Client: This site poses a mixed chemical problem. A binder has to cover greasy side chains, pair with the exposed backbone of a strand, and do both among positively charged arginines and a lysine. The target is TehB, a putative S-adenosyl-L-methionine-dependent methyltransferase from bacteria, and the sequence may be only one domain of it. The binder is a 64-residue miniprotein. Structures and outcomes here are all computed, so every effect on binding is a prediction and not a measurement.

Target sequence: MKPVDWDKRYKEGFYRQTKEAHPLLQQFWHKIPRGNVIDIAMGSGRNALFLSERGYSVCGLDRSSEALKIARQATVEKNRSIFLIRGDAGSLPFKTSSASGVIIFYFLLRDIMEEIIGLLKTGGVLVYETFLKRQNTIDQYRNPDFLLEDGELLSYFKNLELLFYEETILAIDGKQKATARFVGRKRC
Starting binder: MKLIIDYPIGSLNVEIEIEIDPKGHVEDISIKIEFESEEEFEKYKKELIKALEELLKMVPVEDE

The two are predicted to dock like this:
Amino acid sequence: MKPVDWDKRYKEGFYRQTKEAHPLLQQFWHKIPRGNVIDIAMGSGRNALFLSERGYSVCGLDRSSEALKIARQATVEKNRSIFLIRGDAGSLPFKTSSASGVIIFYFLLRDIMEEIIGLLKTGGVLVYETFLKRQNTIDQYRNPDFLLEDGELLSYFKNLELLFYEETILAIDGKQKATARFVGRKRC
Amino acid sequence: MKLIIDYPIGSLNVEIEIEIDPKGHVEDISIKIEFESEEEFEKYKKELIKALEELLKMVPVEDE
């Protein structure tokens, strides 16, 4: 299976308008200490804008120039400011212990899990949601390498203070999505 | 490595380029600001400076 061509999908209008923040972030944003937040694989900026509107300083990282163009347009339309960074999540361009929060939605790269923890300040909060293998029983087949096993997110982040965890099927953006949903805080 | 960052703020279009040497130290910072008028630039200048200060706290630096 070929990797998704995110530039093509953005050009074809899959992300022509800014959607509201994902429900997990809407529920738990207030747990993120004031300060800097890193949005890994930011996409069109729906979550980054939501946090910017609530006073966070957000750095959004995405490899897709078309996603960043859409996010840029949305920041102008909403009169908000986000640092828009083109880059690959395999090499995160941030100092260790620099972030009050890290948010990741619908992106999985297993090689960076320890680096994600390292980005957080003490007391910093991770908000992470992405697909479970179970998604392949619901809609079109996806490469299992990009899907979580049951409990996998908990095992990566077992040393964070657990604030919330759920594996469930929810209707998001009009589609049934089977996801693991994790919120954790970096201890001292 | 060259890090390119867009930071639109109000009517200002700001592009920040940060050159980072192989050891992770910042070698150069280049800032391009496009604005419609001097009045618009002055309106956002203080906020932009504060944002740049916050960004530099997060700039990638290789641990020695």

What holds the starting design in place?

Consultant: In the model, the binder's first strand runs along target residues Phe83 to Arg86. Its Asp6 pairs backbone to backbone with target Leu84, Leu3 and Ile5 cover target Ile85, and Tyr7 lies over target Ser81, Ile82 and Phe83. The binder's first helix and the loop after it supply the rest: Leu55 touches target Phe83, Met58 reaches target Asn36, Ile38, Cys59 and Ser98, and Pro60 sits on target Pro93 and Phe94.

Client: Start with Pro8Arg on the first strand. Pro8 touches target Arg72 and Leu84, and its backbone hydrogen-bonds to target Ser81.

Consultant: The modelled interaction gets stronger, so Arg8 is carried forward. The backbone bond to Ser81 stays, while the new side chain hydrogen-bonds to the backbone of target Thr75 and Arg80 and lies against Val76. The likely benefit is reach, since arginine extends to target residues that proline is too short to touch.

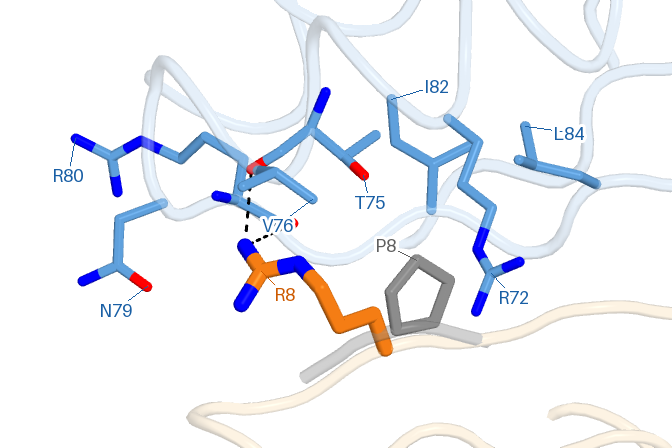
Pro8Arg, with the old side chain in gray, the new one in orange and target residues including Arg72, Thr75, Val76 and Arg80 in blue. Throughout, dashed lines are the polar contacts of just the one model drawn; the description keeps to bonds found in a majority of the models.

Client: The next variant combines Asp6Gly, Arg8His and Ile9Lys. Asp6 makes the backbone pairing with target Leu84, Arg8 makes the contacts you just described, and Ile9 only grazes target Ser81.

Consultant: Here the modelled interaction gets much weaker, and the best design so far stays as it is. The model can't place this variant reliably, so there are no new contacts to read. Glycine's flexibility may loosen the strand, but the three substitutions aren't separated.

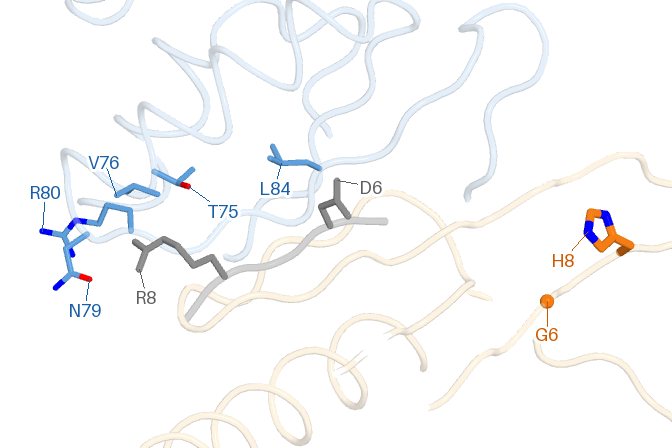
Asp6Gly and Arg8His laid onto the earlier design's pose, near target Thr75, Val76, Arg80 and Leu84.

Client: What about Asp6Glu, Leu52Arg and Glu54Tyr together? On the helix, Leu52 lies at the fringe of target Phe83, and Glu54 is just within range of target Asn36.

Consultant: Much weaker again, as modelled, so nothing is carried forward. Glu6 keeps the backbone pairing and adds a salt bridge to target Arg72. Tyr54 settles on target Asn36, Ser57, Cys59 and Phe83 and hydrogen-bonds to the backbone of Ser57, while Arg52 finds no lasting partner. Meanwhile binder Tyr7 loses target Ser81 and Ile82, and Arg8 loses its bond to Arg80. One possible cause is the charge Arg52 brings to a greasy area, though the trio can't be untangled.

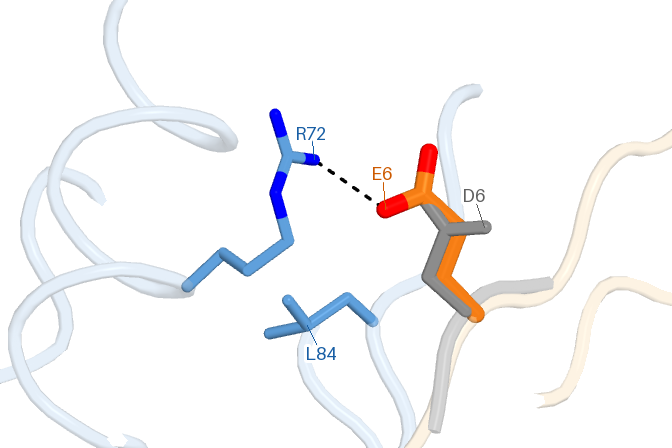
Asp6Glu beside target Arg72 and Leu84.

Client: Now a single substitution, Tyr7Leu. Tyr7 covers target Ser81, Ile82 and Phe83.

Consultant: This one also makes the modelled interaction much weaker, and Tyr7 stays. Leu7 still touches Ser81 and Phe83 but misses Ile82, and the neighbouring Arg8 loses its side-chain hydrogen bonds to target Thr75 and Arg80. Leucine is greasy but has neither an aromatic ring nor a hydroxyl, and this spot probably uses both.

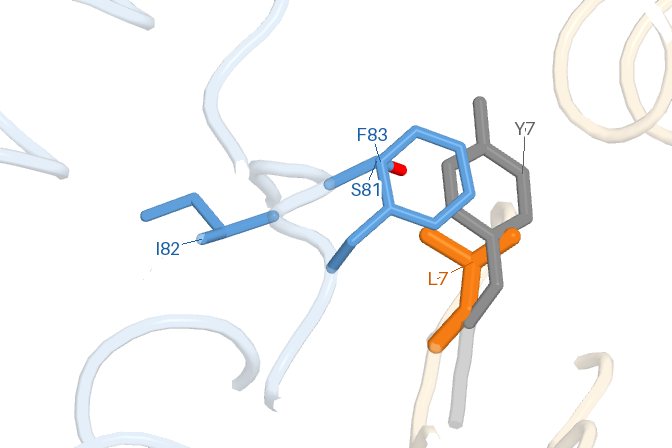
Tyr7Leu over target Ser81, Ile82 and Phe83.

Client: Asp6Glu returns, this time with Arg8Ile and Pro60Val. Pro60, in the loop after the helix, now touches only target Pro93.

Consultant: The modelled interaction holds level, which isn't enough to replace the best design so far. Glu6 again bridges to target Arg72 and keeps its backbone pairing. Ile8 gives up the side-chain hydrogen bonds but lies on Arg72 and Val76, and Val60 pairs with the backbone of Pro93 and also touches Phe94. Greasy contact may be making up for the lost polar contact at position 8. Since Glu6 is tolerated here, it is a less likely culprit in the earlier trio.

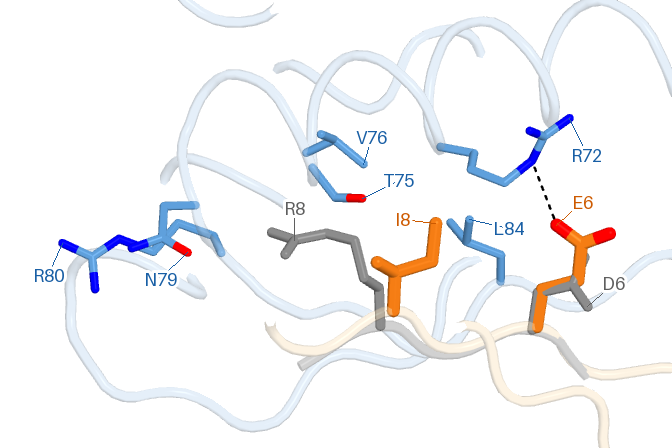
Arg8Ile and Asp6Glu near target Arg72, Thr75, Val76, Arg80 and Leu84.

Client: Consider Met58Val, near the end of the helix. Met58 fills the space beside target Asn36, Ile38, Cys59 and Ser98, and its backbone pairs with target Lys95.

Consultant: The modelled interaction gets stronger, and Val58 joins the best design so far. The backbone pairing survives, as do the contacts with Asn36 and Ile38. Cys59 and Ser98 are given up, and target Phe94 is gained. A smaller, less flexible greasy side chain probably suits this spot better.

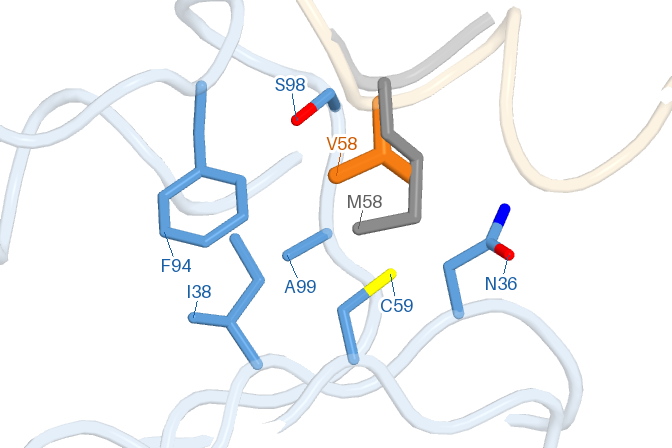
Met58Val near target Asn36, Ile38, Cys59, Phe94 and Ser98.

Client: Then Pro60Lys on its own. Pro60 still has only target Pro93 to lean on.

Consultant: There is no real change in the modelled interaction, so Pro60 stays for now. That is surprising given the contacts: Lys60 hydrogen-bonds to the backbone of target Leu92, pairs with the backbone of Pro93, and touches Pro93 and Phe94. Perhaps holding a flexible, charged side chain in place costs about as much as those contacts return.

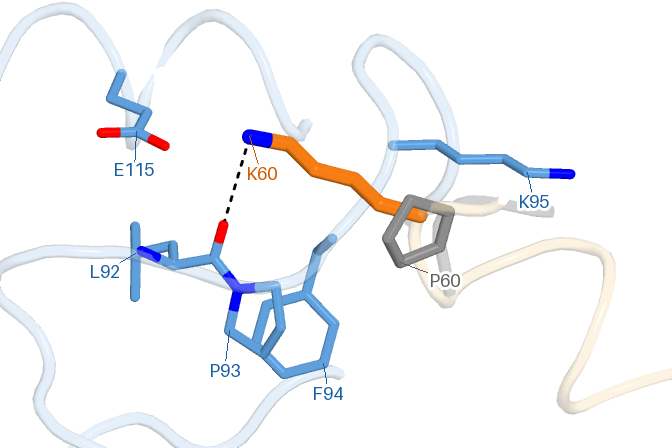
Pro60Lys beside target Leu92, Pro93, Phe94 and Lys95.

Client: Ala51Lys puts a lysine on the helix where a small alanine rests against target Phe83.

Consultant: The predicted effect is a large loss, with the modelled interaction much weaker, and Ala51 is kept. Lys51 still touches Phe83, so the contact list alone doesn't explain the drop. Bulk and positive charge in a snug, greasy place are the likely problem.

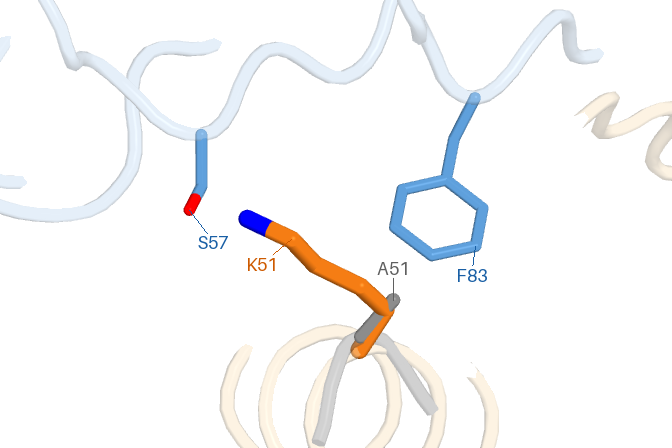
Ala51Lys against target Ser57 and Phe83.

Client: The next variant changes three neighbours: Val58Ile, Val59Gln and Pro60Trp. Val58 has the contacts gained earlier, Val59 lightly brushes target Pro93 and Lys95, and Pro60 touches Pro93.

Consultant: The modelled interaction gets much weaker, and all three are dropped. No trustworthy placement comes out of the model, so the new contacts are unknown. Tryptophan's bulk may crowd the loop, but nothing here isolates it from the other two.

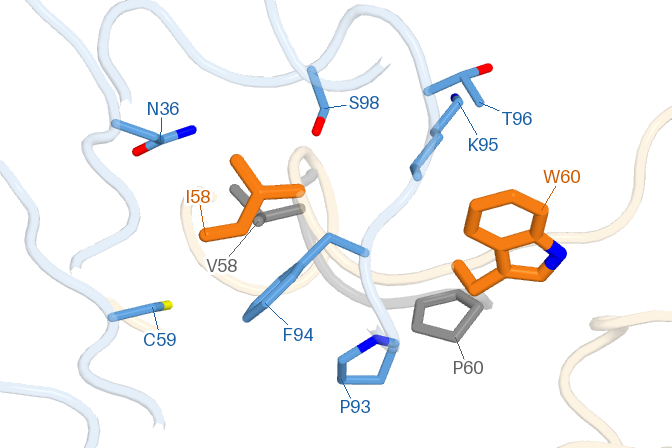
Val58Ile and Pro60Trp near target Asn36, Cys59, Pro93, Phe94 and Lys95.

Client: Pro60Lys comes back, joined by Ile4Tyr and Ile20Tyr. Ile4, on the first strand, pairs backbone to backbone with target Arg86, and Ile20, on the second strand, has no steady contact with the target.

Consultant: Now the modelled interaction gets stronger, and all three substitutions are carried forward. Tyr4 keeps the pairing with Arg86, and Tyr20 still touches nothing on the target. Lys60 makes the same bonds as before and adds contact with Lys95, while Val59 now touches Phe94. Lys60 alone left things level, so the gain seems to need at least one of the tyrosines. The contacts don't show which, or why.

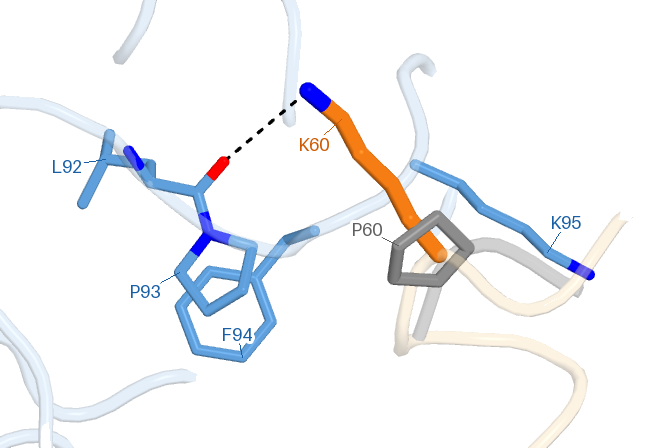
Pro60Lys beside target Leu92, Pro93, Phe94 and Lys95.

Client: Tyr7Phe removes only the hydroxyl from the residue covering target Ser81, Ile82 and Phe83.

Consultant: The modelled interaction gets weaker, though the loss is smaller than with leucine. Tyr7 remains. Phe7 keeps Phe83 but loses Ser81 and Ile82. Nearby, binder Ile5 lets go of Phe83 and Glu54 loses a hydrogen bond to Asn36, while Tyr4 gains Arg86 and Val58 gains Cys59. It seems the ring is useful but the polar hydroxyl matters too.

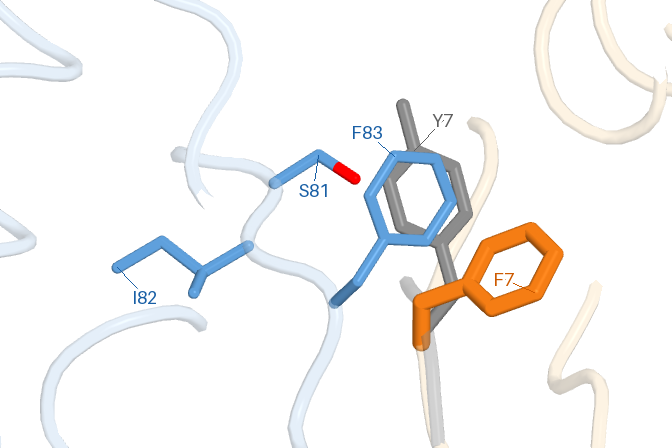
Tyr7Phe over target Ser81, Ile82 and Phe83.

Client: Lys23Glu reverses a charge in a binder loop with no steady target contact.

Consultant: The modelled interaction is essentially unchanged, so Lys23 stays. Glu23 touches nothing on the target either, and a residue so far from the interface probably has little direct say in it.

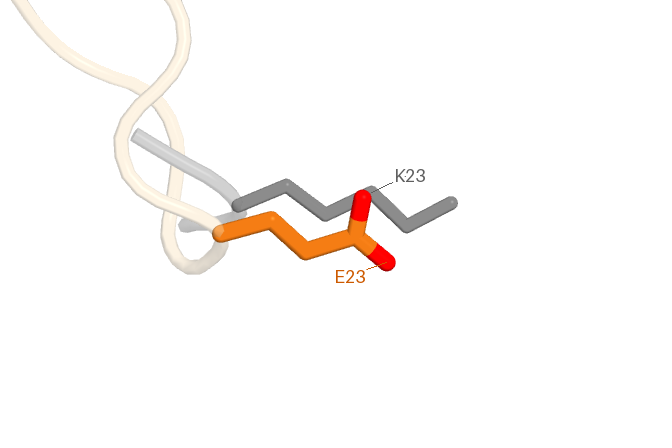
Lys23Glu, with no target residue close enough to draw.

Client: Glu54Ile is on the helix, where Glu54 hydrogen-bonds to target Asn36.

Consultant: It comes out even, with the modelled interaction neither stronger nor weaker, and Glu54 is kept. Ile54 swaps the hydrogen bond for contact with target Ser57, while Tyr4 gains Arg86 and Val58 gains Cys59. Greasy contact plausibly offsets the lost polar one. It also suggests that losing the Asn36 bond isn't what hurts the phenylalanine variant.

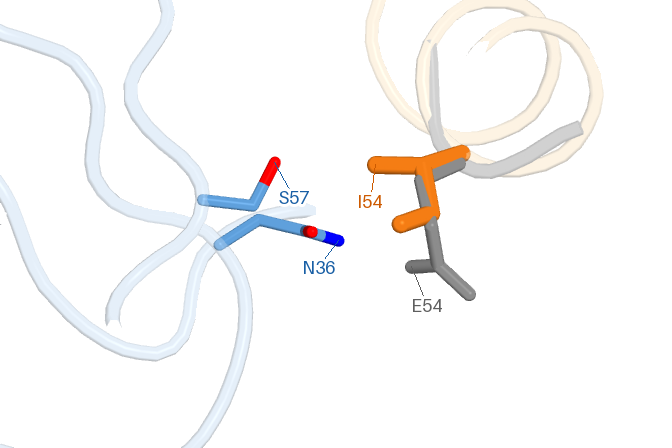
Glu54Ile near target Asn36 and Ser57.

Client: Tyr7Arg tests a long, charged side chain at the position over target Ser81, Ile82 and Phe83.

Consultant: The modelled interaction gets much weaker, and Tyr7 holds its place. Yet Arg7 touches all three of those residues and even hydrogen-bonds to Ser81, so the contacts don't account for the loss. The likely reason is that a charged, non-aromatic chain is a poor substitute for tyrosine's ring.

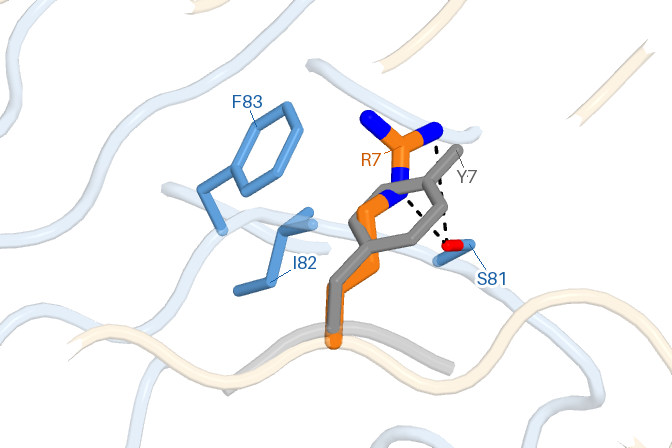
Tyr7Arg over target Ser81, Ile82 and Phe83.

Client: Ile29Val trims a greasy residue on the third strand, which has no steady contact with the target.

Consultant: The modelled interaction stays where it was, and Ile29 is retained. Val29 has no target contact either, and so small a change in size is probably easy for the binder to absorb.

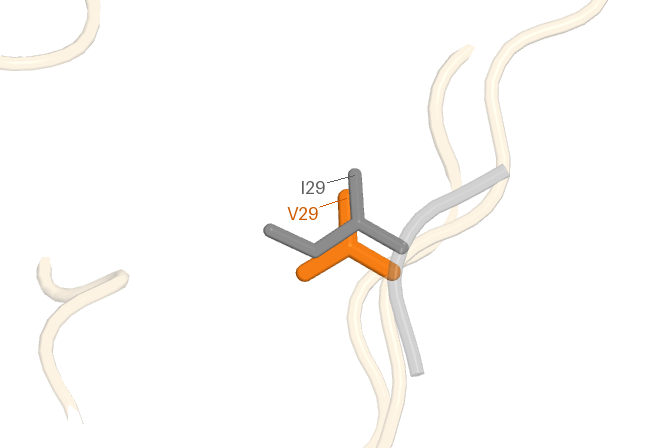
Ile29Val, with no target residue close enough to draw.

Client: That same Ile29Val is now combined with Asn13Tyr and Glu62Asp. Asn13, on the second strand, hydrogen-bonds to target Arg72, and Glu62, in the tail, has no steady contact.

Consultant: Again the modelled interaction is about equal, so the best design so far is unchanged. Tyr13 trades the hydrogen bond for contact with target Arg72 and Val76, and the other two still touch nothing. The aromatic surface probably makes up for the lost polar bond.

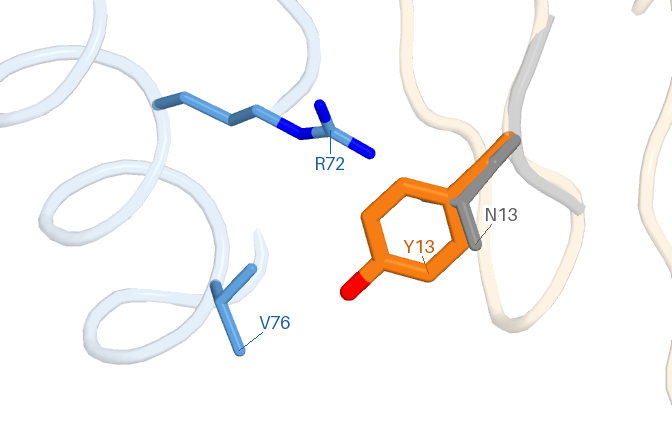
Asn13Tyr beside target Arg72 and Val76.

Client: Next come Tyr4Arg, Ile5Leu and Lys60Leu. Tyr4 pairs with the backbone of target Arg86, Ile5 covers target Phe83 and Ile85, and Lys60 holds target Leu92 to Lys95.

Consultant: The modelled interaction gets much weaker, and none of the three is adopted. Arg4 loses the backbone pairing and only skims Leu84, Ile85 and Arg86. Leu5 keeps Ile85 but not Phe83, although binder Ile16 now touches Phe83, and Leu60 is left with Lys95 alone. Arg4 beside target Arg86 puts like charges together, which may contribute, but the shares can't be divided.

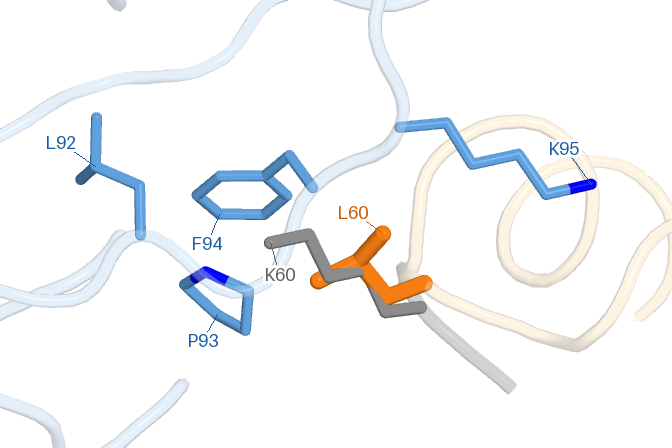
Lys60Leu near target Leu92, Pro93, Phe94 and Lys95.

Client: Which design stands at the end?

Consultant: The one carrying Ile4Tyr, Pro8Arg, Ile20Tyr, Met58Val and Pro60Lys. Its modelled interaction is much stronger than the starting design's, and the model places its interface with confidence. Whether it binds in reality is unknown.

Best design overall: MKLYIDYRIGSLNVEIEIEYDPKGHVEDISIKIEFESEEEFEKYKKELIKALEELLKVVKVEDE

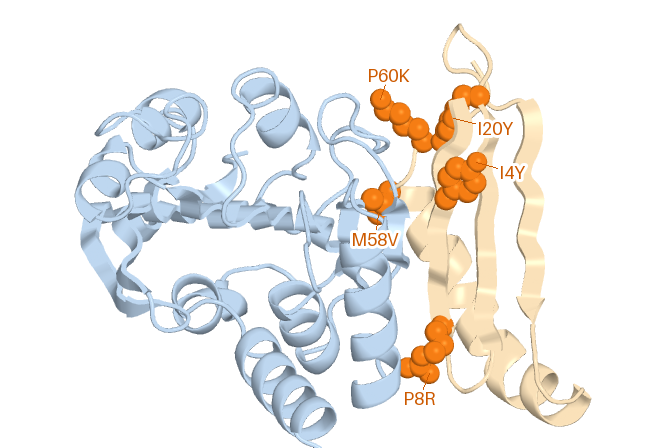
The whole complex, with the target in pale blue, the binder in pale orange and the side chains that differ from the start as orange spheres.

Client: So what does this target want from a binder?

Consultant: The predictions favor a first strand that pairs with the target's backbone at Leu84 and Arg86, through binder positions 6 and 4. Position 7 is the clearest case: it wants tyrosine, because phenylalanine is weaker and leucine and arginine are much weaker. Position 8 favors a side chain with reach. Arginine beats proline, and isoleucine holds level in a combination.

On the helix, position 51 should stay small and uncharged against target Phe83. Position 58 favors valine over methionine beside target Asn36 and Ile38, while isoleucine there is tested only within a failing trio. Position 60 accepts lysine, which reaches the backbone of target Leu92, but its benefit appears only alongside the new tyrosines. Positions 13 and 54 tolerate either polar or greasy contact.

What the predictions advise against is lysine at position 51 and anything but tyrosine at position 7. Glycine at 6, arginine at 4 or 52, and tryptophan or leucine at 60 deserve caution, not a verdict, since each appears only in a failing combination. A longer contact list is not a safe guide either: Arg7 gains a bond and still loses badly.